The target is a PEGA domain-containing protein from a Gemmatimonadota bacterium, possibly one domain of it. Its site lies mostly on strands, with hydrophobic side chains bordered by acidic residues.

Target: MSLRRSIKTAALLGIALLAGCGSKQKVSVRTDPIGAEVYMQRRGELEINAKVKGIPGRITANAFEEDFRLIGNAPVEYEFDLSEKDVGIDTPEGSGNIVRHYKEGTIRVERAGYESVVRPVYFSGGTVSLTITLVPLSED

Starting antibody Fv: VH: QVQLVQSGSELKKPGASVKVSCKASEYTFTQYFINWVKQAPGQGFEWMGWIYPQLEVSTYAQGFTGRFVFSLDTSVSTAYLQISSLKAEDTATYYCANDYFGSSDYWGQGTTVTVSS VL: DVVMTQTPPSLPVNPGEPASISCRSSQSVPNNPFFSSLHWYLQKPGQSPQLLIYKASNRASGVPDRFSGSGSGTDFTLKISWVEAEDVGVYFCSQFNALRVTFGGGTKLEIK

Backbone model:
């Protein structure tokens, strides 16, 4: 089989994990000290569905990524749909829609006076929980 | 007529950063991808990736996933390419182009970035 | 990724003579703009690129009839039925597949 998904679950499935049973993902972040700003960047695959000159077509594109966005101050919970259908594409040649399929992301935690922390997260539905102890910046 | 107007050419030292702007006019900015393309002196084209203003999502070509960042200011119909930690090999002319699924109909005039010590 | 092999790299031509430029793709290019497509560009000296042919065979607005594109599968051809002095520049193809772009190496067309 020459077709493989770019987002691999094999390394994370050494345990019998249920792949994304629901359509929602929750990310829960706590920090010590509390109150650090929590940013998240999401990444995944684009699915494009289009009809050009009456001929339907579907592409799953390579990976996409968003900019980091503030999701709150820790402790924070942030919930989103694993698939998000966007408004349609209207072009001179055809029409269609784009669906974003979120697969993974990065959490960045920032607090004045402390080192920034960057952690990968993987989305399979349910809840991903992070507890982060921040390290003060040194004035050596 | 569709226009993509890029910022002026820049001379930089290794290790610096540069941010190239690409201002679009005469079309609906959110409806088309913006490609970024590198042309080193005397060389052909390297596709760097695209940004899609409607969704504010990006894809980067291999080799352009680290020091290269695409961004937008949709309020002024402008796309940006930022290159950090500049190296001599980044010396090139950088183009933006509006793009409809691989067909880049209109290109900016190019921005030459020269990196020398 | 798809590899585009473009030939010849240099093409000296007398005015009024035909010219032909080839692009070969490492993977088949179906004629469907959302899955895979092939385009041709011209970069005249000192200018930014301009689109000549989109989707293998469609001339862009303002492109003279002497330019034509053809081909399917892995082999694509740009033809100029007669070359004029204004045609000087670098011609290159691009291939679009799964929202990724690959350029051919280019062909420098020169007047003898």
């Amino acid at each position: 089989m020459s077709l493989r998904r770019s987002i691999k679950t094999a390394a994370l499935l050494g345990i019998a994990l249920l792949a994304g049973c629901g359509s929602k993902q929750k990310v829960s972040v706590r920090t010590d000290p509390i109150g650090a700003e929590v940013y998240m960047q999401r990444r995944g695959e684009l699915e494009i569905n289009a009809k050009v000159k009456g001929i339907p077509g579907r592409i799953t594109a390579n990976a996409f990524e968003e900019d980091f966005r503030l999701i709150g101050n820790a402790p924070v919970e942030y919930e989103f749909d694993l698939s998000e259908k966007d408004v349609g594409i209207d072009t001179p040649e055809g029409s269609g829609n784009i669906v974003r399929h979120y697969k993974e992301g990065t959490i960045r935690v920032e607090r004045a006076g402390y080192e920034s922390v960057v952690r990968p997260v993987y989305f399979s539905g349910g809840t991903v929980s992070l507890t982060i102890t921040l390290v003060p910046l040194s004035e050596d | 007529q569709v226009q993509l107007v890029q910022s002026g050419s820049e001379l930089k030292k290794p290790g610096a950063s540069v941010k190239v702007s690409c201002k679009a006019s005469e079309y609906t900015f959110t409806q088309y991808f913006i490609n970024w393309v590198k042309q080193a002196p005397g060389q052909g084209f390297e596709w760097m990736g695209w940004i899609y203003p409607q969704l504010e999502v990006s894809t980067y070509a291999q080799g352009f996933t680290g020091r290269f960042v695409f961004s937008l200011d949709t309020s002024v119909s402008t796309a940006y390419l930022q290159i950090s930690s500049l190296k001599a090999e980044d010396t090139a002319t950088y183009y933006c182009a509006n793009d409809y699924f691989g067909s880049s109909d209109y290109w900016g005039q190019g921005t030459t970035v020269t990196v020398s010590s | 990724d798809v590899v585009m092999t473009q030939t010849p790299p240099s093409l000296p031509v007398n005015p009024g003579e035909p010219a032909s430029i080839s692009c070969r793709s490492s993977q088949s290019v179906p004629n469907n703009p959302f899955f895979s497509s092939l385009h041709w560009y011209l970069q005249k000296p000192g200018q930014s690129p301009q689109l000549l042919i989109y989707k293998a065979s469609n001339r862009a607005s303002g492109v003279p009839d002497r330019f034509s594109g053809s081909g399917s599968g892995t082999d694509f051809t740009l033809k100029i039925s007669w070359v004029e002095a204004e045609d000087v520049g670098v011609y290159f193809c691009s291939q679009f597949n799964a929202l990724r772009v690959t350029f051919g190496g280019g062909t420098k067309l020169e007047i003898k």

All structures and effects here come from computational prediction, not measurement. Binder residues are marked HC (heavy chain) or LC (light chain) and numbered sequentially along each chain; unmarked residues are the target's.

Initially, HC Trp50, HC Tyr52 and HC Phe101 cover Leu46, Ile98 and Ile89, while CDR-L1 lies against Ala50, Val52 and Ile59. Each round modifies the parent, the best design so far, and is compared with it.

## Round 1

HC Y100T + LC F35S is expected to reduce affinity greatly. In the parent, HC Tyr100 in CDR-H3 hydrogen-bonds to Thr91 and rests against it and Glu93, while LC Phe35 in CDR-L1 covers Ile59. Both rings give way to small polar groups, and the variant cannot be placed reliably.

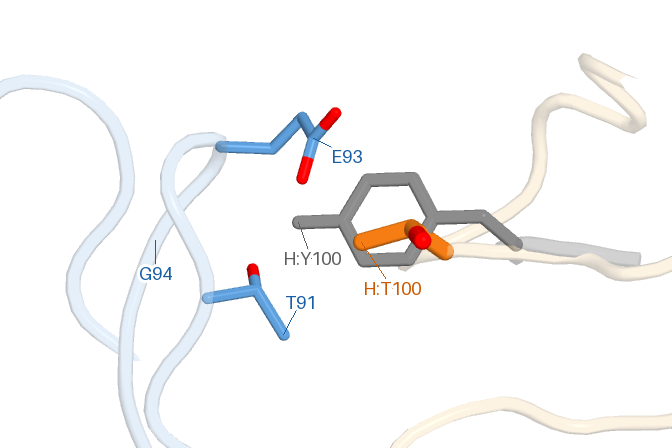
HC Y100T near Thr91, Glu93 and Gly94, with the old side chain gray, the new one orange and target residues blue. Dashes in these pictures mark polar contacts in a single prediction; the text goes by what most predictions agree on, which may be fewer bonds.

## Round 2

HC Y32L + HC S58A is expected to give a much weaker binder. HC Tyr32 in CDR-H1 only grazes Pro92, and HC Ser58 in CDR-H2 shares a backbone hydrogen bond with Glu65. Alanine could keep that bond, so these contacts do not explain why the binding mode becomes uncertain.

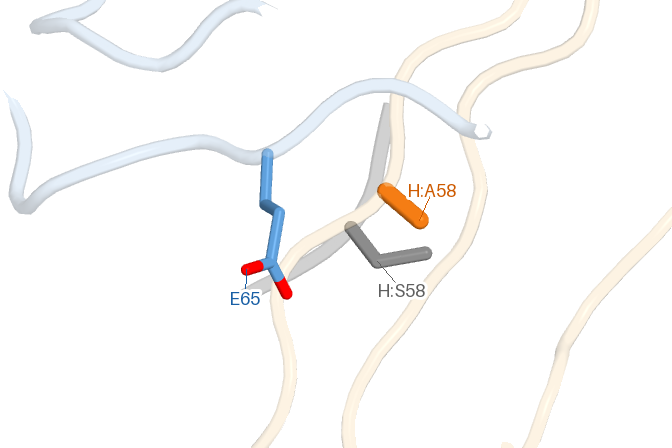
HC S58A beside Glu65.

## Round 3

HC Y100H + LC F35A is expected to reduce affinity sharply. Histidine keeps a ring but has less reach toward Thr91, and alanine offers Ile59 little surface. With no dependable pose, neither explanation can be checked.

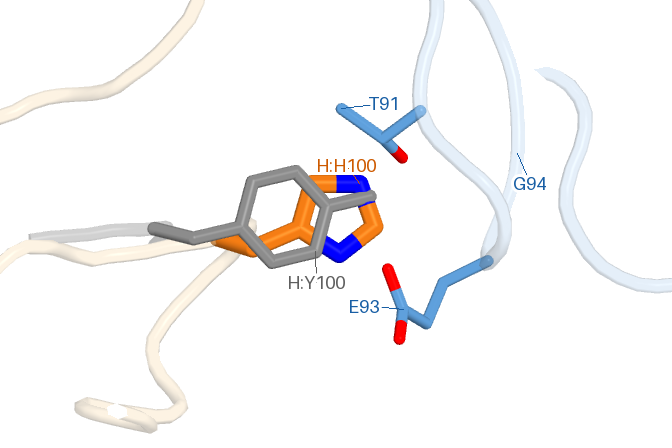
HC Y100H near Thr91, Glu93 and Gly94.

## Round 4

A much weaker binder is expected from HC S58T + HC Y100G + LC K55G. Threonine adds a branch beside Glu65, while the glycines remove the ring on Thr91 and the salt bridge from LC Lys55 in CDR-L2 to Glu93. The resulting complex is poorly defined.

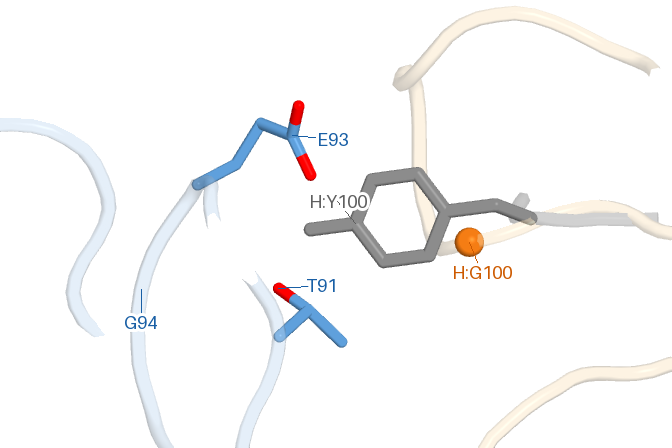
HC Y100G near Thr91, Glu93 and Gly94.

## Round 5

HC Y32R + HC Y52F + LC F96Y is expected to enhance affinity greatly, and the variant becomes the parent. The pose shifts. HC Phe52 in CDR-H2, lacking the hydroxyl, only brushes Ile98, where tyrosine packed. HC Arg32 makes no lasting contact, nor does either ring at LC 96 in CDR-L3. The gain may reflect how the whole Fv sits, but no single substitution can be credited.

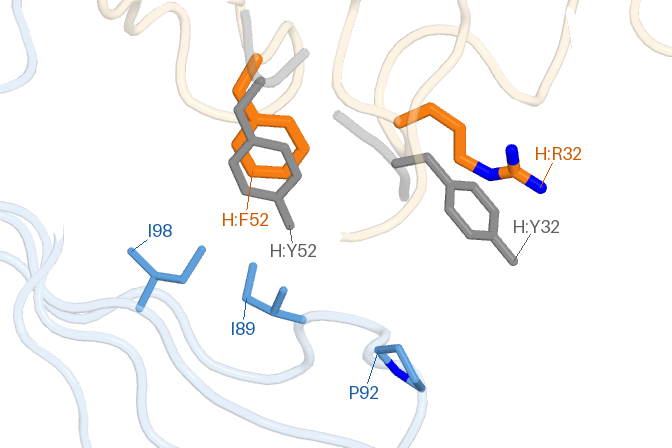
HC Y52F + HC Y32R with Ile89, Pro92 and Ile98.

## Round 6

HC R32Y + HC Y100T is expected to reduce affinity. In this parent, HC Tyr100 lies along Asp90, Thr91 and Pro92 and hydrogen-bonds to the Thr91 backbone. Threonine loses these contacts and the restored HC Tyr32 adds none, so the loss appears uncompensated.

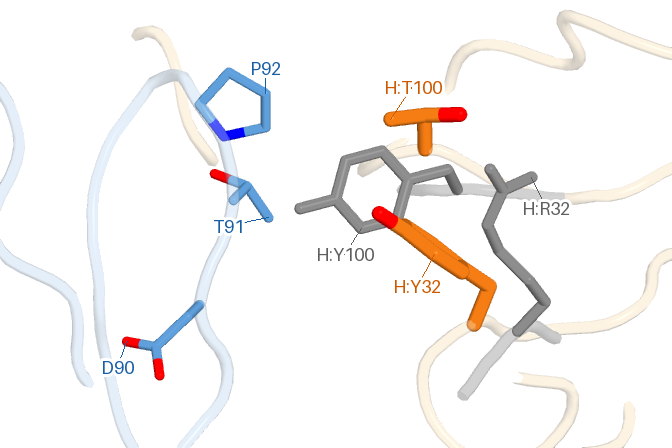
HC Y100T + HC R32Y with Asp90, Thr91 and Pro92.

## Round 7

HC F29S + HC E56G + LC S37V is expected to leave affinity about unchanged, so the parent stays. HC 29 and LC 37 have no stable target contact before or after, and HC 56 only skims Glu65, Glu66 and Asp67. Neither removing a negative charge there nor new contacts from HC Gln31 to Ile89 and Asp90 bring a net benefit.

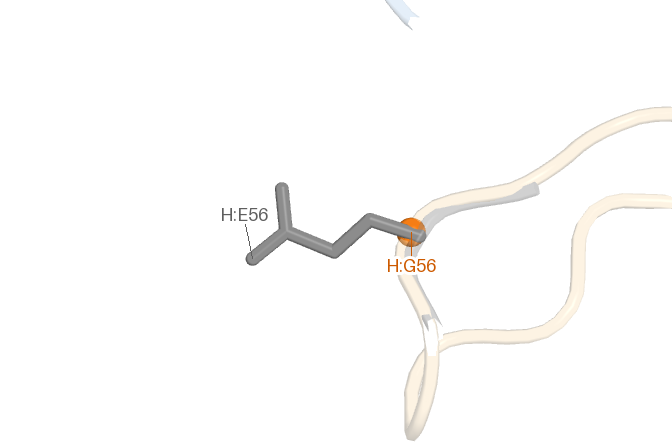
HC E56G, with no target residue close enough to draw.

## Round 8

HC R32Y + HC D99W is expected to give a stronger binder, and both substitutions are carried forward. Neither position steadily touches the target before or after, but HC Tyr100 gains a hydrogen bond to the Asp90 backbone. The effect may be indirect, perhaps through a bulky neutral residue replacing aspartate in CDR-H3.

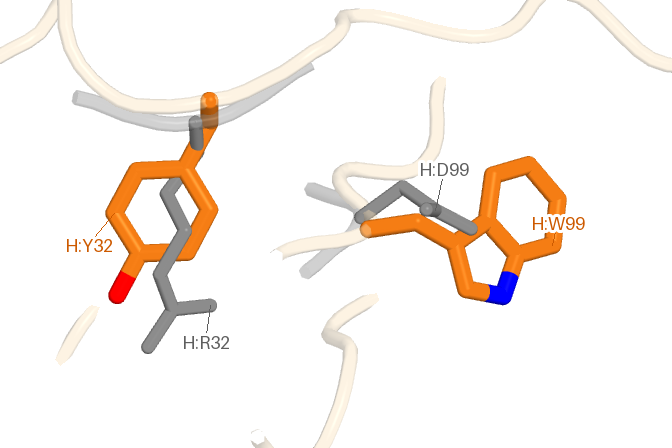
HC R32Y + HC D99W, with the old binder laid onto the new pose and no target residue close enough to draw.

## Round 9

LC K55V + LC L99I is expected to reduce affinity greatly. Valine cannot keep the Glu93 salt bridge, and LC 99 in CDR-L3 trades Ile48 for the smaller Ala61. LC Phe34 also leaves Ile89. A new contact between HC Leu55 and Ile98 apparently does not compensate.

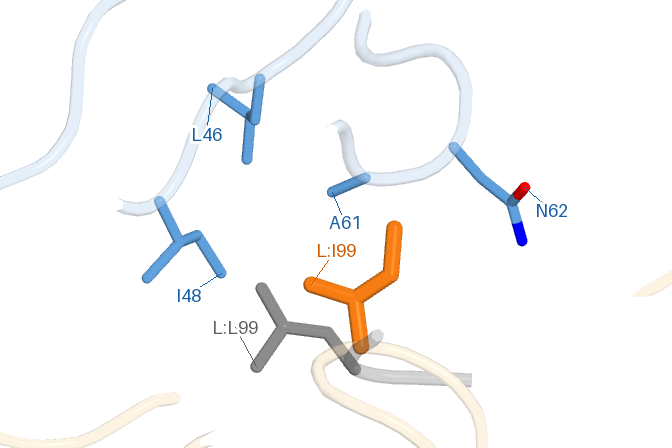
LC L99I among Leu46, Ile48, Ala61 and Asn62.

## Round 10

With HC V57T + LC F34W, the Fv is expected to be a much weaker binder. HC Thr57 still meets Phe64, but brings a hydroxyl to a hydrophobic contact. LC Trp34 keeps its predecessor's partners (Ala50, Val52, Ile89, Gly94 and Ser95) and adds Gly96. The cost may lie elsewhere: HC Tyr100 loses its Asp90 bond and LC Phe35 leaves Arg58.

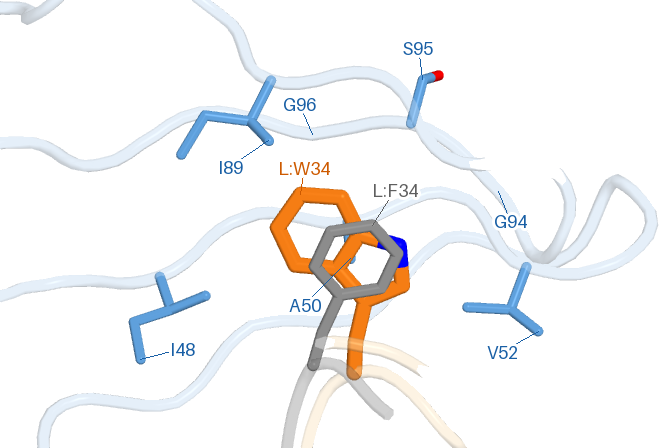
LC F34W with Ala50, Val52, Ile89 and Gly96.

## Round 11

HC L55N + LC N32W + LC R100H is expected to reduce affinity sharply. In the parent, HC Leu55 rests against Asp86 and Arg100, LC Asn32 grazes Val52, and LC Arg100 meets Asn62. No reliable arrangement emerges, so lost hydrophobic surface, added bulk and lost charge all remain possible causes.

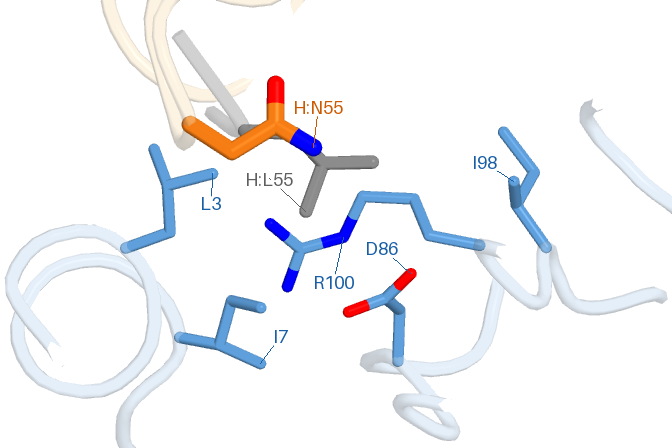
HC L55N laid onto the parent's pose, near Asp86, Ile98 and Arg100.

## Round 12

HC F33L + HC L55I is expected to yield a far weaker binder. HC 33 in CDR-H1 loses its ring and its faint contact with Ile98, while HC Ile55 keeps Asp86 and Arg100. The bond from HC Tyr100 to Asp90 disappears, suggesting that even hydrophobic swaps can disturb a neighbouring loop.

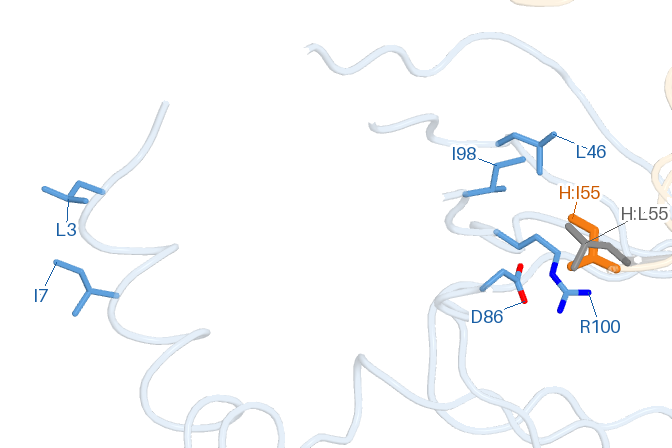
HC L55I near Leu46, Asp86, Ile98 and Arg100.

## Round 13

HC F101M + LC F34H is expected to reduce affinity greatly. HC Phe101 in CDR-H3 covers Ile89 and Ile98, whereas methionine only brushes Ala50 and Ile89. In the shifted pose, LC His34 keeps Ala50 and Val52 but exchanges Ile89, Gly94 and Ser95 for Ile55 and Pro56, bonding to the Ile55 backbone. HC Phe52 and HC Leu55 pick up Ile89 and Ile98, seemingly too little to replace the lost phenyl rings.

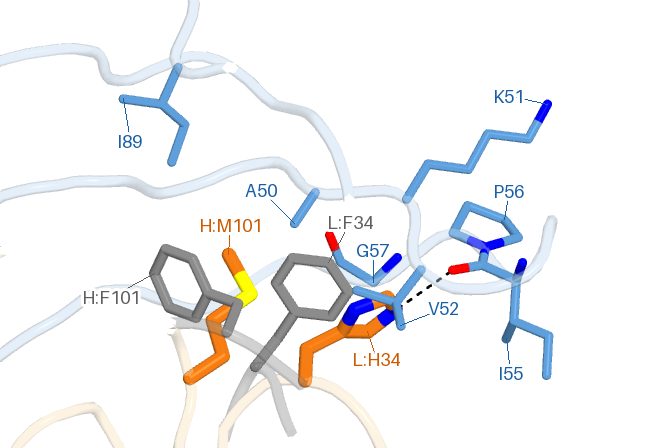
LC F34H + HC F101M near Ala50, Val52, Ile55 and Ile89, with the old binder laid onto the new pose.

## Round 14

A much weaker binder is expected from HC V57H + LC L99Q. The aliphatic partners of Phe64 and Ile48 both become more polar, plausibly a poor match for those hydrophobic residues. The variant's placement is uncertain.

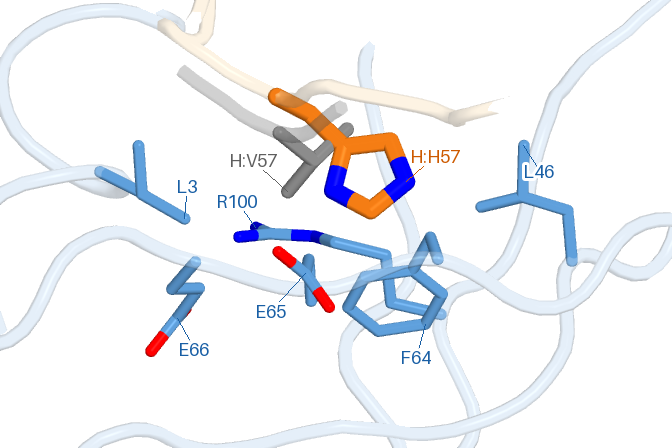
HC V57H laid onto the parent's pose, near Phe64, Glu65 and Glu66.

## Round 15

HC V57Y + LC N32W is expected to reduce affinity steeply. Large aromatics replace compact residues beside Phe64 and Val52. Crowding is possible, but there is no trustworthy pose to confirm it.

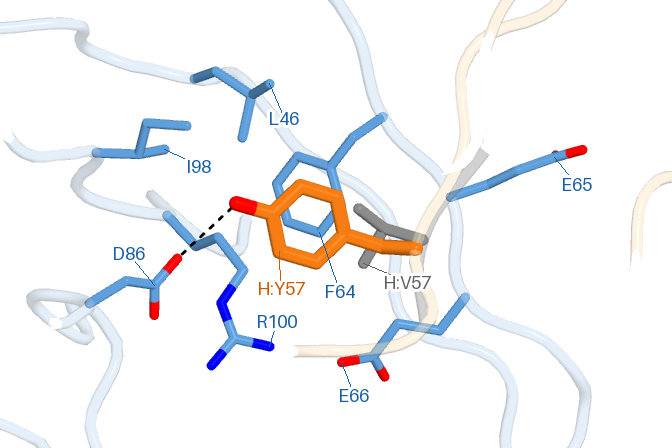
HC V57Y near Leu46, Phe64 and Arg100.

## Round 16

HC Y100T + LC F35S is expected to enhance affinity, and both substitutions are kept. HC Thr100 gives up Asp90 and Thr91 and merely grazes Ile89. LC Ser35 abandons the phenylalanine's patch of Ile48, Ala50, Gly57, Arg58 and Ile59.

The pose shifts, however, and other residues take over. HC Tyr27 and HC Gln31 bond to the Asp90 backbone, and HC Tyr32 meets Thr91. LC Phe34 leaves Ile89 and covers much of the vacated patch, while the LC Lys55 salt bridge is lost. The same pair greatly reduces predicted affinity in round 1, so the substitutions retained since then probably make this arrangement accessible.

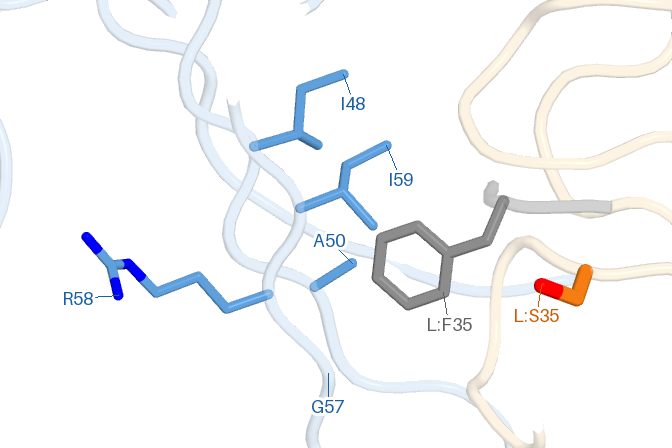
LC F35S with Ile48, Ala50, Gly57, Arg58 and Ile59.

## The resulting design

The round 16 variant is the best overall and is expected to be a much stronger binder than the start. It carries HC Y52F + HC D99W + HC Y100T + LC F35S + LC F96Y.

Final Fv: VH: QVQLVQSGSELKKPGASVKVSCKASEYTFTQYFINWVKQAPGQGFEWMGWIFPQLEVSTYAQGFTGRFVFSLDTSVSTAYLQISSLKAEDTATYYCANWTFGSSDYWGQGTTVTVSS VL: DVVMTQTPPSLPVNPGEPASISCRSSQSVPNNPFSSSLHWYLQKPGQSPQLLIYKASNRASGVPDRFSGSGSGTDFTLKISWVEAEDVGVYFCSQYNALRVTFGGGTKLEIK

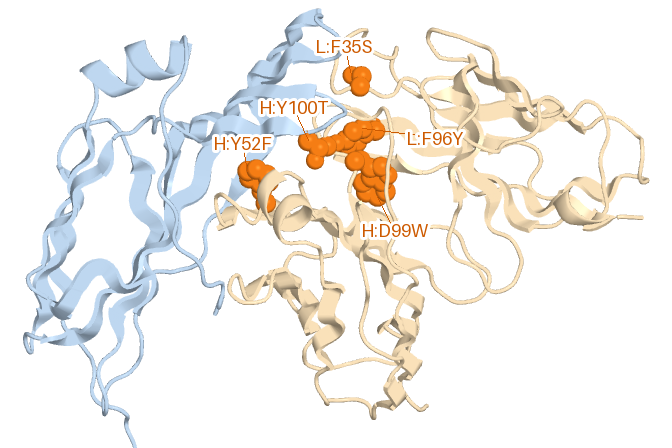
The final complex, with the target pale blue, the binder pale orange and side chains that differ from the start as orange spheres.

The predictions favor aromatic cover for the target's hydrophobic strands: HC Phe33, HC Trp50 and HC Phe52 across Leu46, Ile48, Ile89 and Ile98, HC Phe101 on Ala50, Val52 and Ile89, and LC Phe34 from Gly57 to Ile59. Aliphatic residues complete the surface, with HC Leu55 on Val87 and Ile98, HC Val57 on Phe64 and LC Leu99 on Ile48.

At the acidic edges, they favor neutral hydrogen-bonding groups. HC Tyr27 and HC Gln31 hold the Asp90 backbone, HC Tyr32 and HC Ser104 engage Glu93, and HC Ser58 and HC Thr59 bond to the backbones of Glu65 and Ala63.

Small polar residues at HC 100 and LC 35 are favored only as a pair, in the background of HC Phe52, HC Trp99 and LC Tyr96. The predictions disfavor polar or bulky replacements for HC Val57, tryptophan at LC 32, and replacing HC Phe33, HC Leu55, HC Phe101, LC Phe34, LC Lys55 or LC Leu99, though each warning rests on substitutions made in combination.